Q: The target is a bacterial DUF1330 domain-containing protein: MRYARAIIGTHRNRPLHDFMPDSAPAYLIGHITIKDEAKWARYRAGVPATLEPWGGELVFRGRRAAVLAGHHDATDTVVLRFPDLASLQGWFNSSAYQALIPVREQAADVVLVAYES

The starting binder is a nanobody, numbered sequentially along its chain: QVQLQESGGGLVQAGGSLRLSCTTSGFTSRILELSWFRQAPGEEREFVGEILVRSGSTRYADSVKGRFTISRDNAKNTFYLQMNSLKTEDTAVYYCARELSWSASSGVPSSDPWGQGTQVTVSS

How does it sit?

A: Its framework and CDR3 cover the target's helical face from E37 to E52, with binder W102 reaching the neighbouring strand. Binder E33, E50 and E99 form salt bridges to the target's arginines R44, R61 and R63. All structures and outcomes here come from comparing computed predictions, not from measurement.

Q: What does R59V do in the binder's CDR2?

A: The modelled interface deteriorates. Binder R59 pairs with target E37, despite lying near the like-charged R63. With valine, no reliable pose emerges, suggesting that the arginine's charge helps position the nanobody.

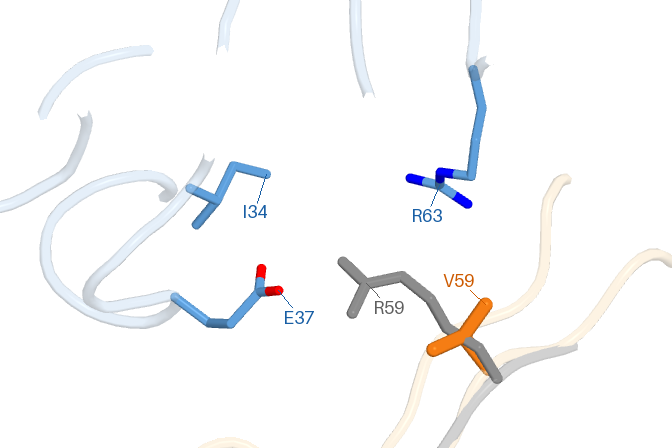
R59V laid onto the earlier pose near target I34, E37 and R63, with the old side chain gray, the new one orange and target residues blue. Dashes in these pictures mark polar contacts in a single prediction; a bond that most other predictions lack is treated as absent in the text.

Q: And E33D+L52D+R59Y+W102F?

A: The modelled interface deteriorates sharply. The original residues bridge to target R44 and E37 and rest against R63 and the patch around L51. The variant cannot be placed with confidence, and no single edit can be blamed.

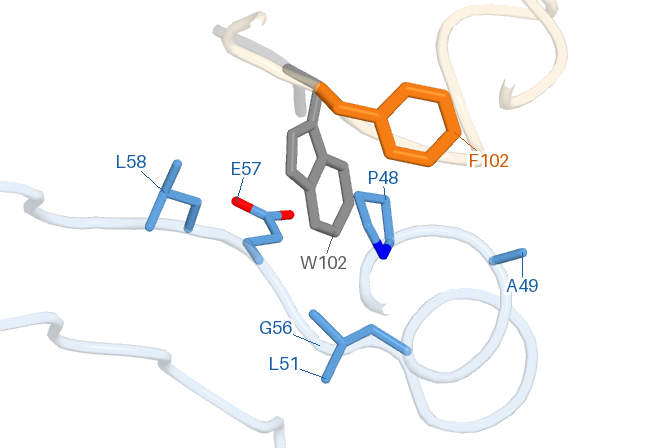
W102F laid onto the earlier pose, beside target P48, L51, E57 and L58.

Q: What about E99N in CDR3?

A: The modelled interface is essentially unchanged, so the start remains the running best. Asparagine still touches target R44 but gives up the salt bridges to R44 and R61. A repulsion between binder E50 and target E37 also disappears, which may compensate.

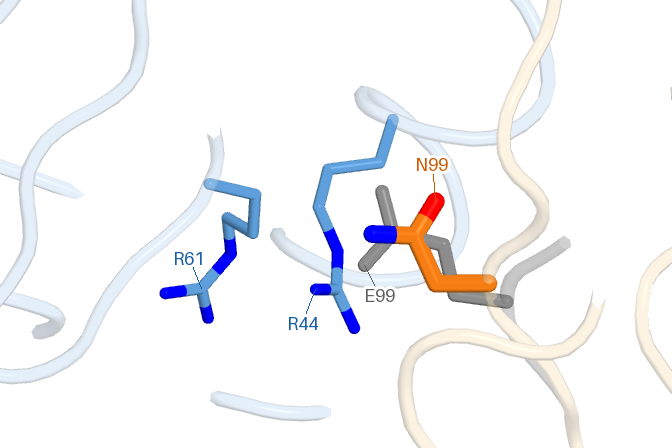
E99N beside target R44 and R61.

Q: How does L52E+R59N+E99W+S111L fare?

A: There is a large deterioration in the modelled interface, with no dependable pose. The variant removes the binder's charged partners at 59 and 99 and changes the leucine lying against target R63. Those losses may add up, but cannot be separated here.

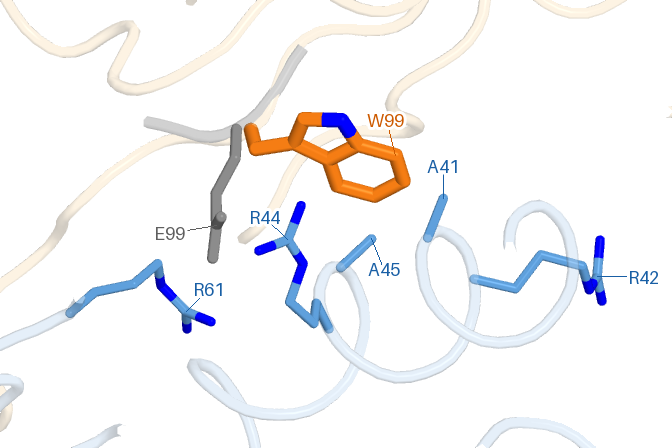
E99W laid onto the earlier pose, near target A41, R44, A45 and R61.

Q: What happens with L32F+A104P+S110G+D112N?

A: The modelled interface improves, and this becomes the running best. In CDR1, F32 reaches target strand residues L58 and R61, where leucine has no lasting contact. Binder P104 meets target G55, whereas alanine only grazes E57. Neither G110 nor N112 steadily touches the target. The added packing plausibly helps, though no edit is isolated.

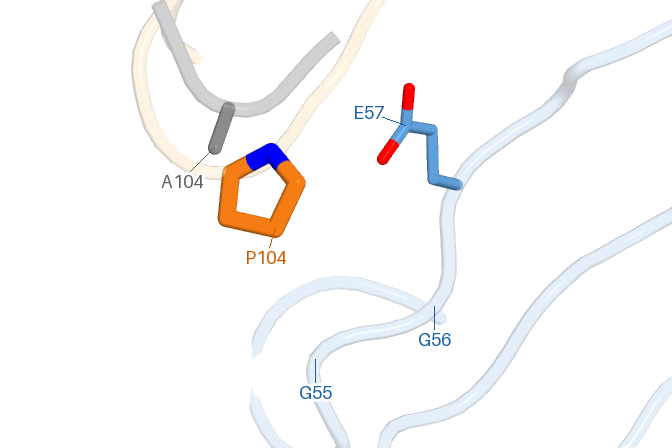
A104P beside target G55, G56 and E57.

Q: What does E50D do on that background?

A: It improves the modelled interface and is carried forward. Like glutamate, this CDR2 aspartate pairs with target R63 and sits near the acidic E37. Binder E33 now also bridges to R63, so the shorter side chain may let both acids share that arginine.

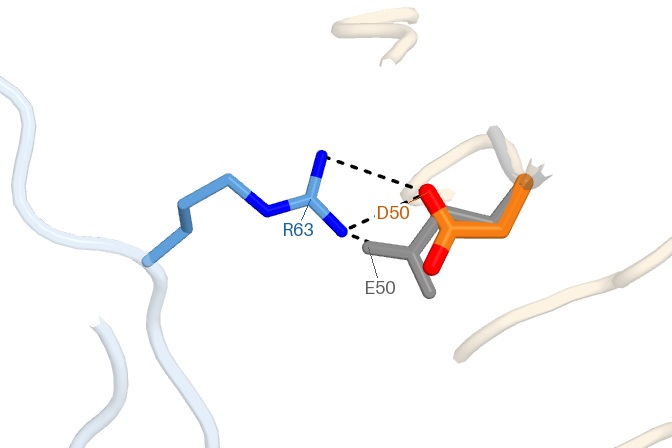
E50D beside target R63.

Q: And D50E+L52G+W102F+P113G?

A: The modelled interface deteriorates greatly, leaving the pose uncertain. Besides undoing E50D, the variant strips side chains from against target R63 and A45. It also shrinks binder W102, which lies against target P48, L51 and E52 and shares a backbone hydrogen bond with L58. Lost packing and more flexible loops could both contribute.

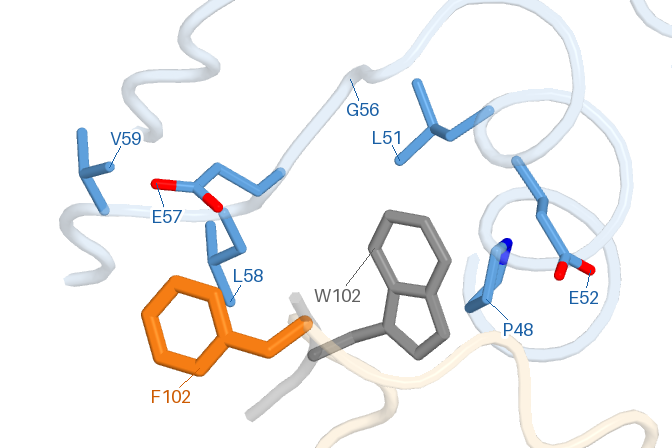
W102F among target P48, L51, E52, E57 and L58.

Q: What about S111L alone?

A: The modelled interface deteriorates. Either side chain at this CDR3 position only brushes target A45, and binder E99 gains a contact with target L58, so the contacts do not explain the decline.

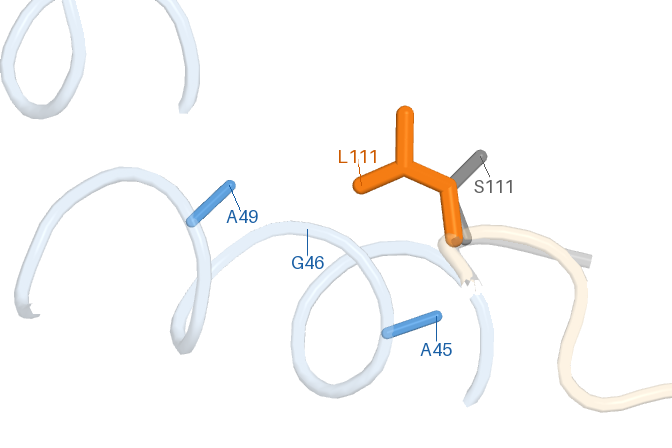
S111L near target A45, G46 and A49.

Q: How does D50N+S57T+L100V+S111F compare?

A: This variant makes the modelled interface deteriorate. Binder N50 trades the salt bridge to target R63 for a hydrogen bond, while the other edited residues remain peripheral. Binder V108 and P109 lose contacts along the target helix. These losses may outweigh the gains, which include a bridge from binder R59 to target D76.

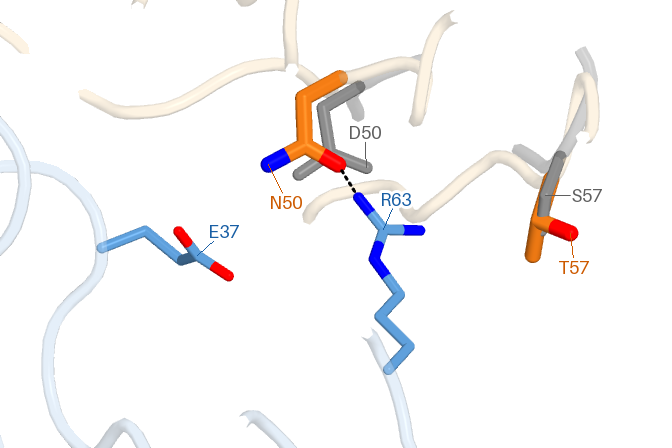
D50N+S57T near target E37 and R63.

Q: And F32E+D50W+L52Q+S103K?

A: The modelled interface deteriorates severely, and no convincing pose remains. The binder loses its ring against target R61 and its acid facing R63, and its residues touching R63 and E57 also change. Tryptophan may crowd the R63 site, but that is conjecture.

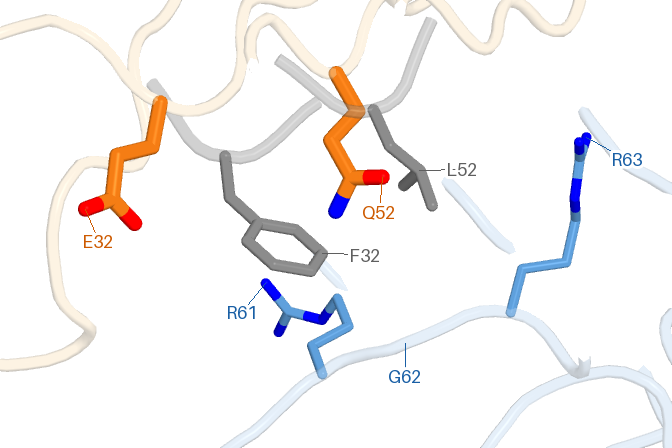
F32E+L52Q beside target R61, G62 and R63.

Q: What does W102Y do?

A: The modelled interface improves, giving a new running best. Tyrosine keeps the contacts with target P48, L51 and E52 and the backbone hydrogen bond to L58, while letting go of G56 and E57. Its smaller, hydroxyl-bearing ring may fit better between helix and strand.

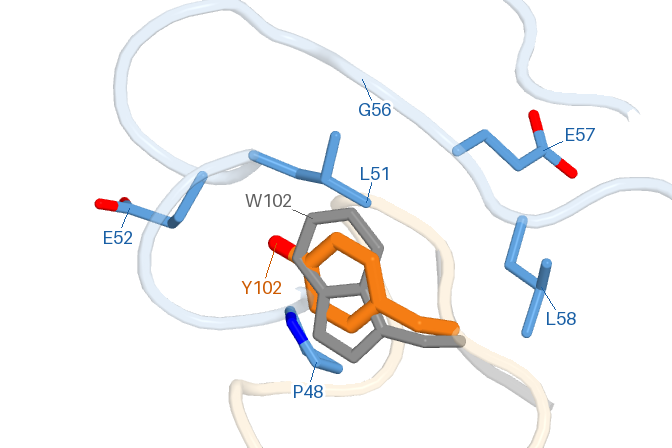
W102Y among target P48, L51, E52, G56, E57 and L58.

Q: What follows from F32L+D50E+P104A+V108G?

A: The modelled interface deteriorates markedly, and the pose shifts. Binder L32 keeps target L58 but loses R61, A104 leaves target E57, and G108 abandons target P48, A49 and E52. Framework F37 also loses helix contacts. New polar contacts to target R42 and R63 apparently cannot replace so much packing.

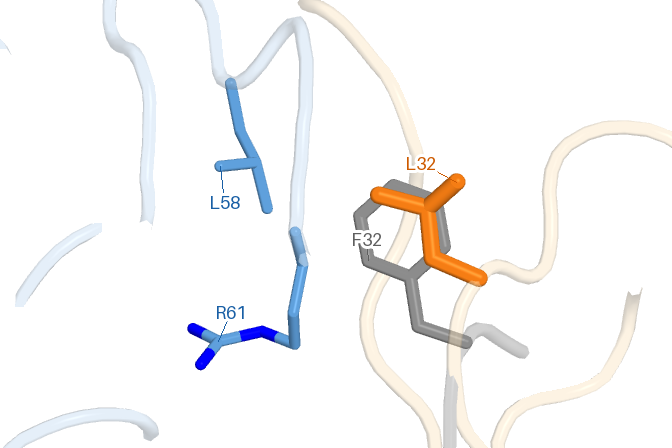
F32L beside target L58 and R61.

Q: What about L52H?

A: It brings an improvement in the modelled interface and joins the running best. Histidine still lies against target R63 and adds a hydrogen bond to the R61 backbone, which leucine's side chain cannot make. Binder F32 extends onto target V59 and F60, and binder E33 onto R61. This closer fit along the strand seems to outweigh losing the bridge from binder R59 to target E37.

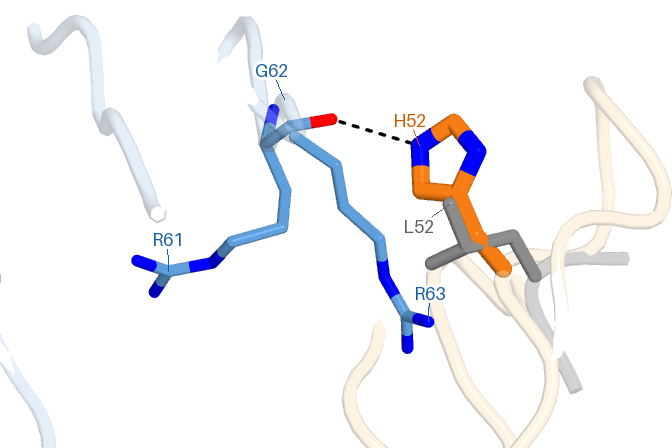
L52H beside target R61, G62 and R63.

Q: And F32L+H52L+R54L+P104A?

A: The modelled interface deteriorates steeply. Binder L32 touches only target L58, L52 lacks the hydrogen bond to target R61, and A104 merely skims target E57. Binder position 54 has no stable contact either way. The bridge to target E37 returns, so the poorer fit along the strands is the likelier cause.

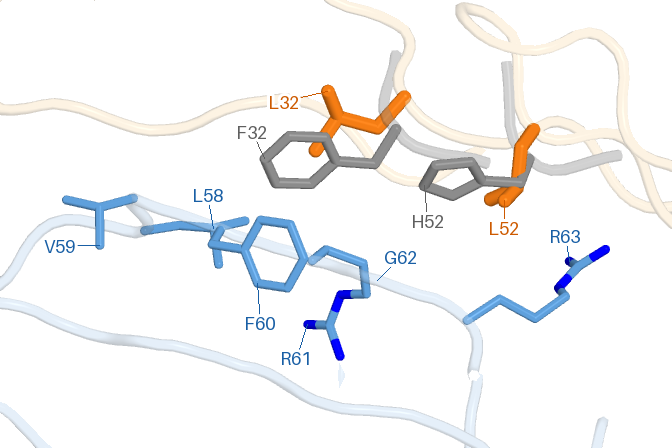
F32L+H52L along target L58 to R63.

Q: What does Y102W do with binder H52 in place?

A: The modelled interface deteriorates, so tyrosine stays. Tryptophan retains the backbone bond to target L58 and regains G56 and E57, but loses P48. Tyrosine is favored on both backgrounds, suggesting that fit matters more here than ring size.

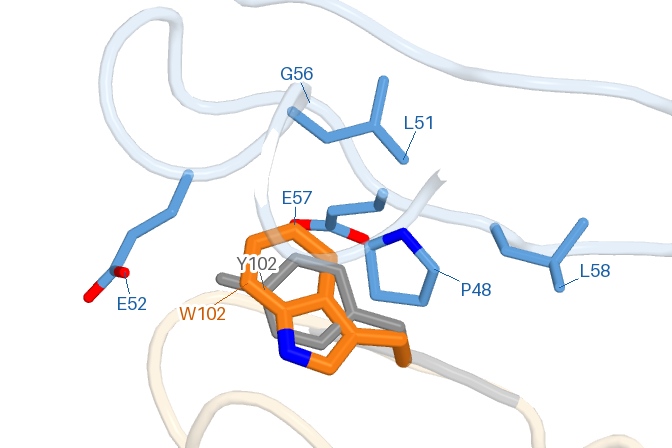
Y102W among target P48, L51, E52, G56, E57 and L58.

Q: Which design is best overall?

A: It carries L32F+E50D+L52H+W102Y+A104P+S110G+D112N, and its modelled interface is confidently predicted and greatly improved over the start: QVQLQESGGGLVQAGGSLRLSCTTSGFTSRIFELSWFRQAPGEEREFVGDIHVRSGSTRYADSVKGRFTISRDNAKNTFYLQMNSLKTEDTAVYYCARELSYSPSSGVPGSNPWGQGTQVTVSS

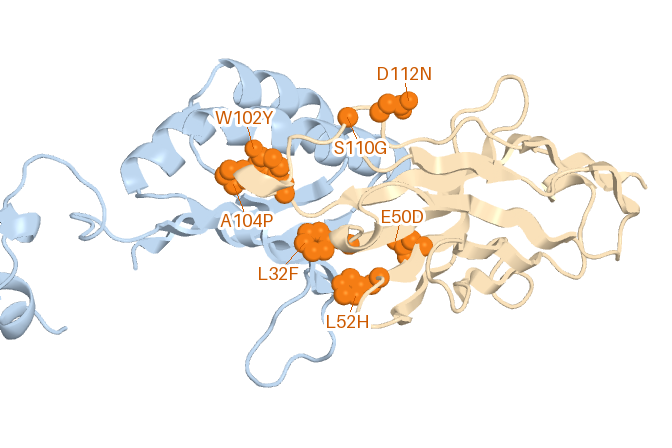
The final complex, with the target pale blue, the binder pale orange and side chains that differ from the start as orange spheres.

Q: What does this target want from a binder?

A: The predictions favor close packing along target E57 to R63, with acids facing the arginines. Single edits support a short acid at binder 50, a hydrogen-bonding histidine at 52, tyrosine over tryptophan at 102, and arginine over valine at 59, which ends up paired with target D76. Binder F32 and P104 add strand packing, though their support comes only from combined edits. Binder E33 and E99 supply further salt bridges, with asparagine tolerated at 99 in the starting design. Nonpolar binder F37, F47, V108, P109, P113 and W114 cover the helical face.

The predictions disfavor leucine at binder 111 and combinations that remove several packing side chains or charge pairs at once.